# Fitting a helical minibinder to Cas4

A protein surface rich in aromatic rings and methionines poses a problem of shape: burying such groups is favorable, but a partner must cover them without collisions or stranded polar atoms. Here that surface belonged to the CRISPR-associated exonuclease Cas4 from Ferroplasmaceae, and the partner was a 74-residue minibinder. All structures and outcomes were computed rather than measured, so real binding may differ.

Target sequence: MKDFIWRLRMNYDIKSIKGTDINYYFICKRRAWMSIHTFYIIDKNQFIEHGNFLNNRNRKYGYHGIRIGHNEIDNLEIDTQGNYIVHEFKRGRKALEGDIFQVLHYIELLENEGFKVRYGVLHLLGANKIKIVEKTPELLSKLEKAYENINNLRNDKMPEPVKNYYCSHGCSYAFFCWG

Starting binder: NQEIVDRLSLARDNLTDAKQAEYLLPIVGVFRDYYRRQKKKNPKKFSKSDAKILKQLEDLYKEIEKKKKEFEAQ

Predicted complex (target, then binder):
Amino acid sequence: MKDFIWRLRMNYDIKSIKGTDINYYFICKRRAWMSIHTFYIIDKNQFIEHGNFLNNRNRKYGYHGIRIGHNEIDNLEIDTQGNYIVHEFKRGRKALEGDIFQVLHYIELLENEGFKVRYGVLHLLGANKIKIVEKTPELLSKLEKAYENINNLRNDKMPEPVKNYYCSHGCSYAFFCWG
Amino acid sequence: NQEIVDRLSLARDNLTDAKQAEYLLPIVGVFRDYYRRQKKKNPKKFSKSDAKILKQLEDLYKEIEKKKKEFEAQ
Repeated sequence: MKDFIWRLRMNYDIKSIKGTDINYYFICKRRAWMSIHTFYIIDKNQFIEHGNFLNNRNRKYGYHGIRIGHNEIDNLEIDTQGNYIVHEFKRGRKALEGDIFQVLHYIELLENEGFKVRYGVLHLLGANKIKIVEKTPELLSKLEKAYENINNLRNDKMPEPVKNYYCSHGCSYAFFCWG
Repeated sequence: NQEIVDRLSLARDNLTDAKQAEYLLPIVGVFRDYYRRQKKKNPKKFSKSDAKILKQLEDLYKEIEKKKKEFEAQ
């Protein structure tokens, strides 16, 4: 039992991993590393207490701005059966791999706290479309590897830059790496 | 990019141990080294604003090194 819990949670609390760190990890290890260590120093740990949770109610997509550990979920809806639905909003037109795993991370955070989550909804505002995110064994396996790699990454020195597609397509740090 | 310097300065102000300082140094270094390269490579395009930012990053790097040593001495 303890070995299974350790394996699923590694040697760290997944609440200390931000959904945005997951997202950056799928883009660039250096970007993720910088985000992890800048956040740990700059951003305050902002837990939303139970009472604040109730005050953030949003009628269309449930509760807005739900915080768990270092994470903020855009909206959390409760369906007619009492199951939770995670909502995340992205300005882009396509569901990037990092966006999908960010939502999956929030599902894992909620289920780790004992909430039953039906699925996540990734809103692609640039295309006025949605993507449903559901747990599968394959996605969970990949998420667990990401947790392990992020834990190793954050405990190591800053990685060397590796040029990739995102360097010219959305990385605001690219000119600091290559300029 | 004064905003980057401001964020890094806030991080410096919130340092509580040598390990945090150790991780912050290379981040500041990335931005400082970029401005150093631009000053050397493109001196005609290196503005007074760029020079101000480079000075701030140089000073910030030295200050964080000092704080790291102070933490290690405790």

Each mutant was made from the best binder so far, called the template.

## Helix 2 and its neighbors

In A11P/R37H, the original alanine touched target I41 and I42, while the arginine hydrogen-bonded to the backbone of target F176 and G179. The mutant was predicted to underperform the template. It could not be placed reliably; proline may have distorted helix 1, or histidine may have fallen short of the target backbone.

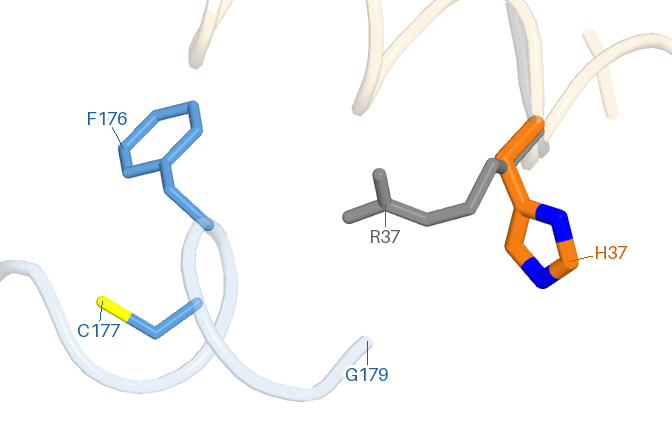
R37H is laid onto the template's pose near target F176 and G179, with the old side chain gray, the new one orange and target residues blue. Dashes in these pictures mark polar contacts in a single prediction; the discussion ignores those that don't recur across predictions.

P26I/R37N replaced the same arginine and a proline lying against target W33 and M158. The pair weakened the predicted interaction. No dependable arrangement emerged, and loss of arginine's reach was again a possible cause.

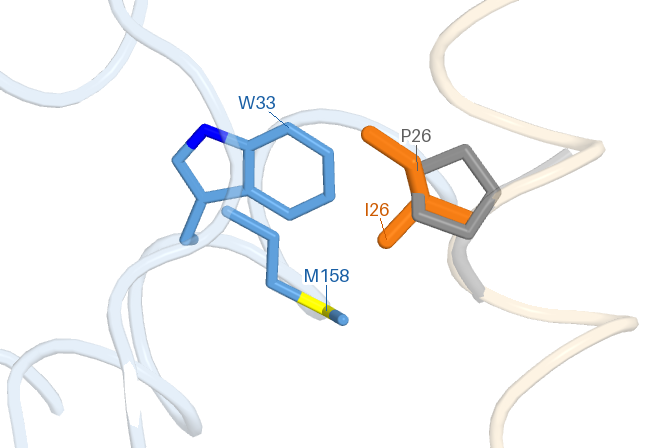
P26I is overlaid on the template's pose beside target W33 and M158.

N14Y/Y23M/P26A changed an asparagine grazing target I41 and I42, a tyrosine against target W33 and H37, and that same proline. In the prediction, it appeared to boost binding, and it became the template. Binder Y14 reached target Y40, M23 kept both of the old tyrosine's partners, and A26 retained target W33. Binder A11 gained target T38 and binder I27 gained target H37, although R37 lost its bond to target F176. Added aromatic packing and a more regular helix may both have helped.

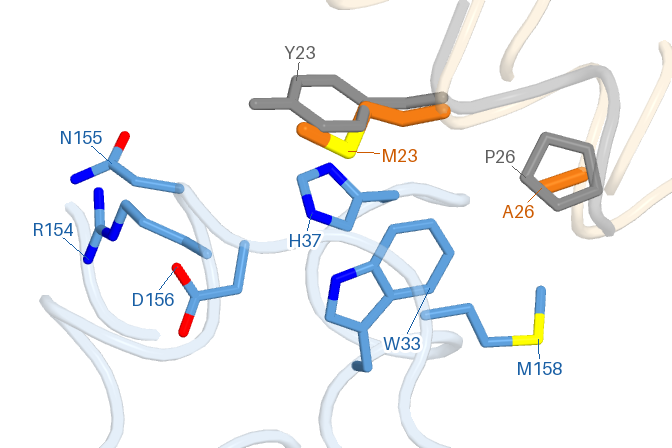
Y23M and P26A are shown with target W33, H37 and M158.

L10I/Y14N/M23F altered a leucine now lacking steady contact, the tyrosine on target Y40, and the methionine on target W33 and H37. Modelled affinity fell far below the template's. The binder's position was uncertain; perhaps it missed the tyrosine, or rigid phenylalanine fitted less well than flexible methionine.

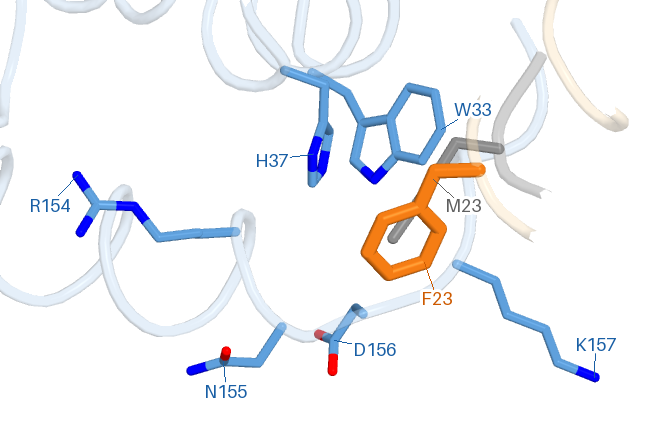
M23F is shown beside target W33 and H37.

A11H/Q20E/M23L replaced that methionine, the alanine on target T38, and a glutamine without a steady partner. Predicted affinity was severely compromised. No convincing complex formed, possibly because histidine or branched leucine crowded the interface.

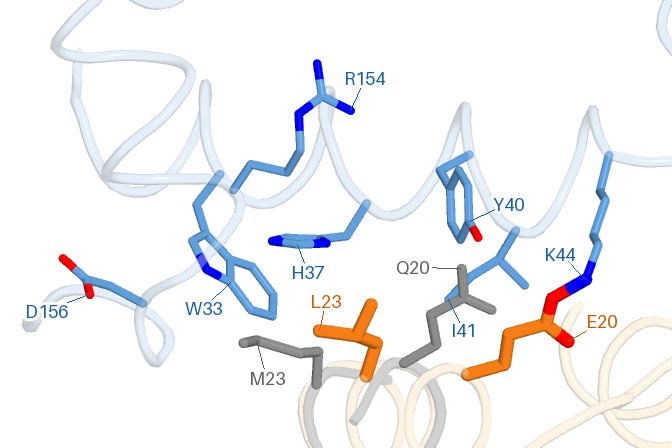
M23L and Q20E appear with target W33, H37, I41 and K44.

R7E/F31H changed an arginine brushing target T38 and a phenylalanine nestled against target M34, Y173 and F176. The mutant was computed to perform far worse than the template. It had no reliable placement, and burying polar histidine among those hydrophobic groups was a plausible cost.

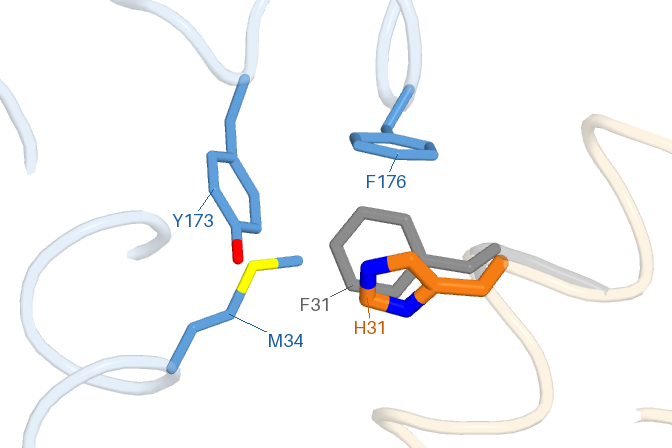
F31H is shown among target M34, Y173 and F176.

## Helix 1 and the target loop

R7I/L10Y/Q20E replaced the arginine near target T38 and two residues without steady contacts. Together, the mutations weakened the modelled interaction. Binder Y10 met target I42 and hydrogen-bonded to target Q46, while E20 touched target I41 and formed a salt bridge with target K44. However, binder A11 and I27 lost target T38, and Y14 traded target Y40 for N45. The binder seemed to have shifted, gaining polar contacts at the expense of more useful packing.

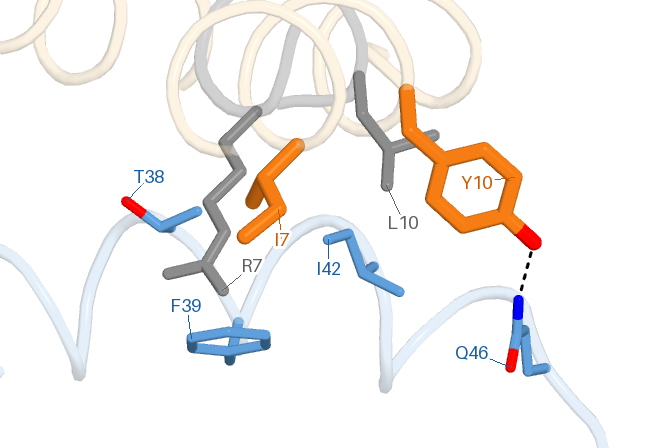
L10Y and R7I appear with target T38, F39, I42 and Q46.

R7Q/A11L changed two neighbors of target T38, the loosely touching arginine and the closely packed alanine. It appeared to compromise predicted binding severely. The complex was left unresolved; leucine may have been too large for the alanine's space.

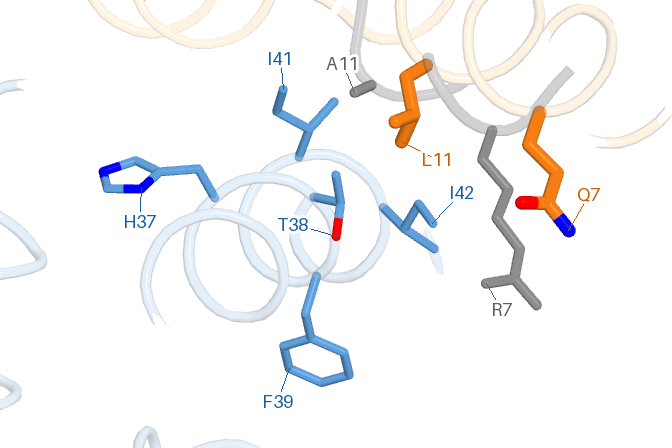
A11L and R7Q are shown near target T38, I41 and I42.

R7L/L10A shortened the arginine grazing target T38 and the unengaged leucine. The model suggested lower affinity than before. Binder L7 only brushed target T38 and I42, and A10 found no steady partner. Binder A11, Y14 and A26 lost their packing on target T38, Y40 and W33, respectively, for reasons the local contacts did not explain.

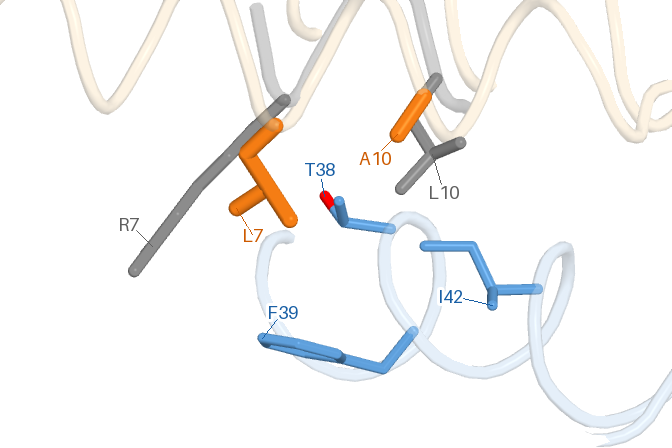
R7L and L10A appear beside target T38, F39 and I42.

## The center of the hydrophobic face

Y14I/I27M replaced the tyrosine on target Y40 and an isoleucine surrounded by target W33, M34, H37, T38 and M158. Expected affinity was greatly reduced. No trustworthy placement emerged, perhaps reflecting the lost ring, a longer side chain in a crowded center, or both.

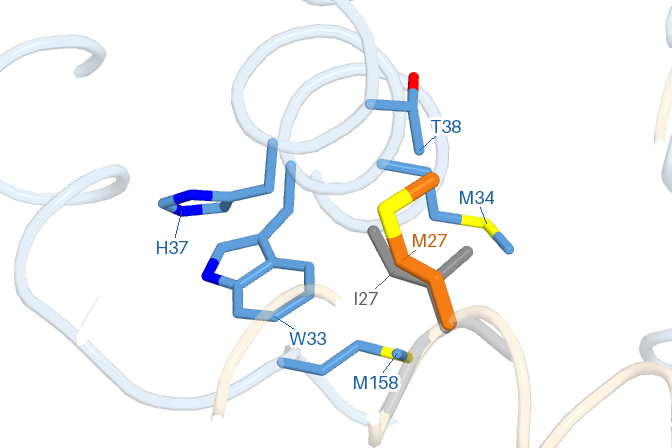
I27M is laid onto the template's pose among target W33, M34, H37, T38 and M158.

Y14M/F31Y changed the same tyrosine and the phenylalanine against target M34, Y173 and F176. The mutant was predicted to fall far short of the template. Its position could not be established. A buried hydroxyl at position 31 could have been costly, as could removing the ring at position 14.

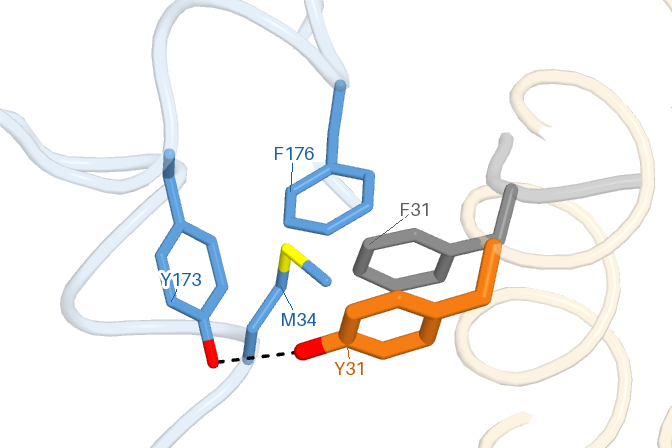
F31Y is shown with target M34, Y173 and F176.

R7E/I27V reversed the charge beside target T38 and trimmed the central isoleucine that touched target W33, M34 and their neighbors. It greatly strengthened the predicted interaction and became the template. Binder V27 kept target W33, M34 and T38 while releasing H37 and M158, binder V30 gained target M34, and E7 only grazed target T38 and Y173. Valine may have let helix 2 settle more snugly, though the charge change could also have contributed.

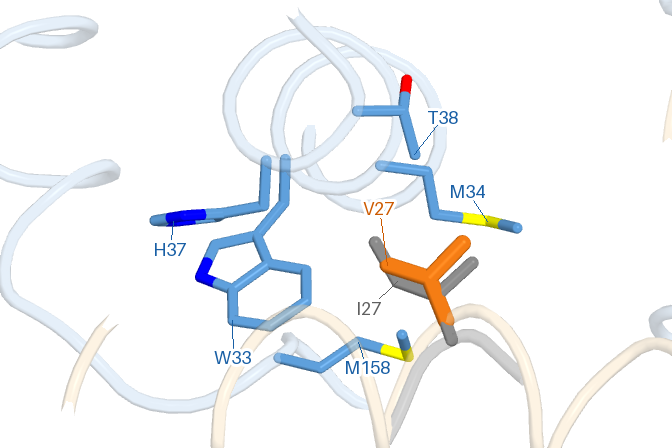
I27V is shown among target W33, M34, H37, T38 and M158.

## The target's C-terminal patch and loop edge

Y14F/R37F replaced a tyrosine now touching target Y40 and I41 and the arginine bonded to the backbone of target G179. Modelled affinity ended far lower than before. Binder F14 had no steady contact, and F37 merely brushed target G179. Phenylalanine could not supply arginine's hydrogen bond, and the tyrosine hydroxyl may also have mattered.

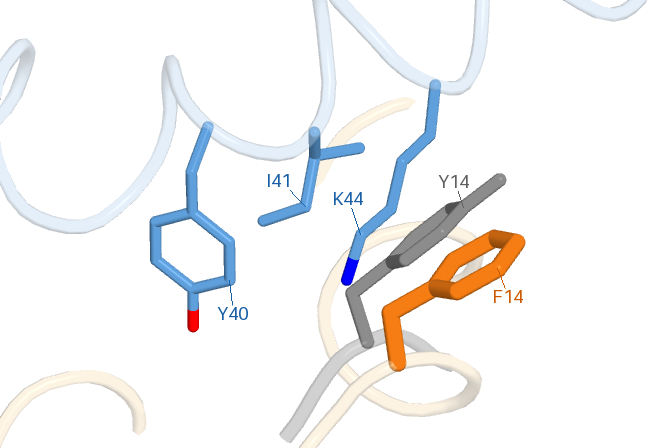
Y14F appears beside target Y40, I41 and K44.

V30W/F31W/R37T changed that arginine, the valine on target M34, M158 and F176, and the phenylalanine on target M34, Y173 and F176. Predicted affinity was badly compromised. No credible complex emerged, and two adjacent tryptophans probably overfilled the space.

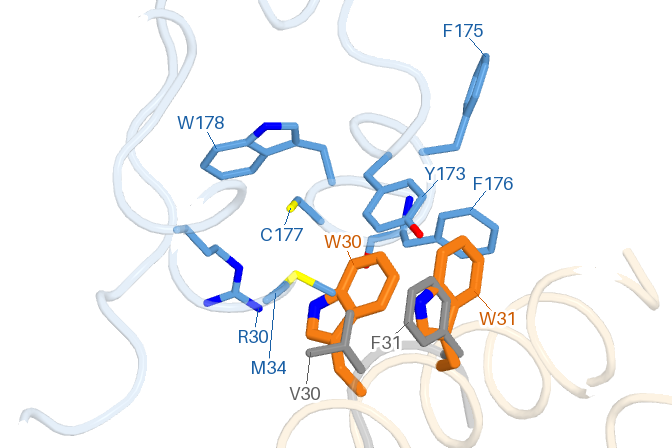
V30W and F31W are overlaid on the template's pose near target M34, Y173 and F176.

L10F/A11L/Y34W enlarged a leucine now on target Y40, the alanine on target T38, and a tyrosine on target F175, F176 and G179. The mutant was predicted to underperform the template by a wide margin. It could not be positioned with confidence, and excess bulk was a likely explanation.

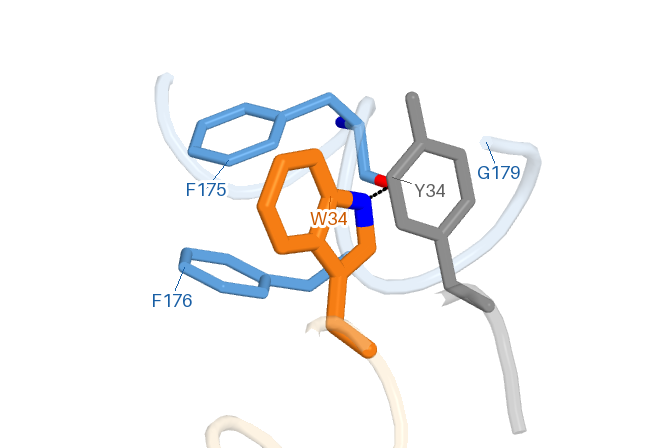
Y34W is shown with target F175, F176 and G179.

## The whole interface

The best design combined N14Y/Y23M/P26A with R7E/I27V. It was predicted to bind far better than the starting binder, through a confidently modelled interface.

Final binder: NQEIVDELSLARDYLTDAKQAEMLLAVVGVFRDYYRRQKKKNPKKFSKSDAKILKQLEDLYKEIEKKKKEFEAQ

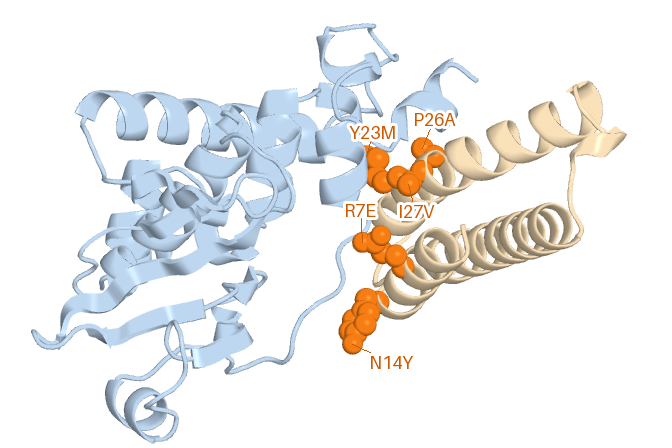
The final complex shows the target in pale blue and the binder in pale orange, with side chains changed from the start as orange spheres.

Because every mutant carried several mutations, preferences at single positions remained inferences. On binder helix 2, the predictions favored a closely fitted hydrophobic strip: flexible M23 and small A26 against target W33, compact V27 and V30 against target M34, and aromatic F31 and Y34 against target F176. At its end, they favored a long hydrogen-bond donor, R37, reaching the backbone of target G179.

On binder helix 1, they favored small A11 beside target T38 and tyrosine at position 14 against target Y40 and I41, with I4, L8 and L10 supplying further packing and glutamate accepted at position 7. They disfavored combinations that enlarged position 11, put polar or larger rings at position 31, removed Y14 or R37, or traded packing on target T38 and Y40 for peripheral polar bonds.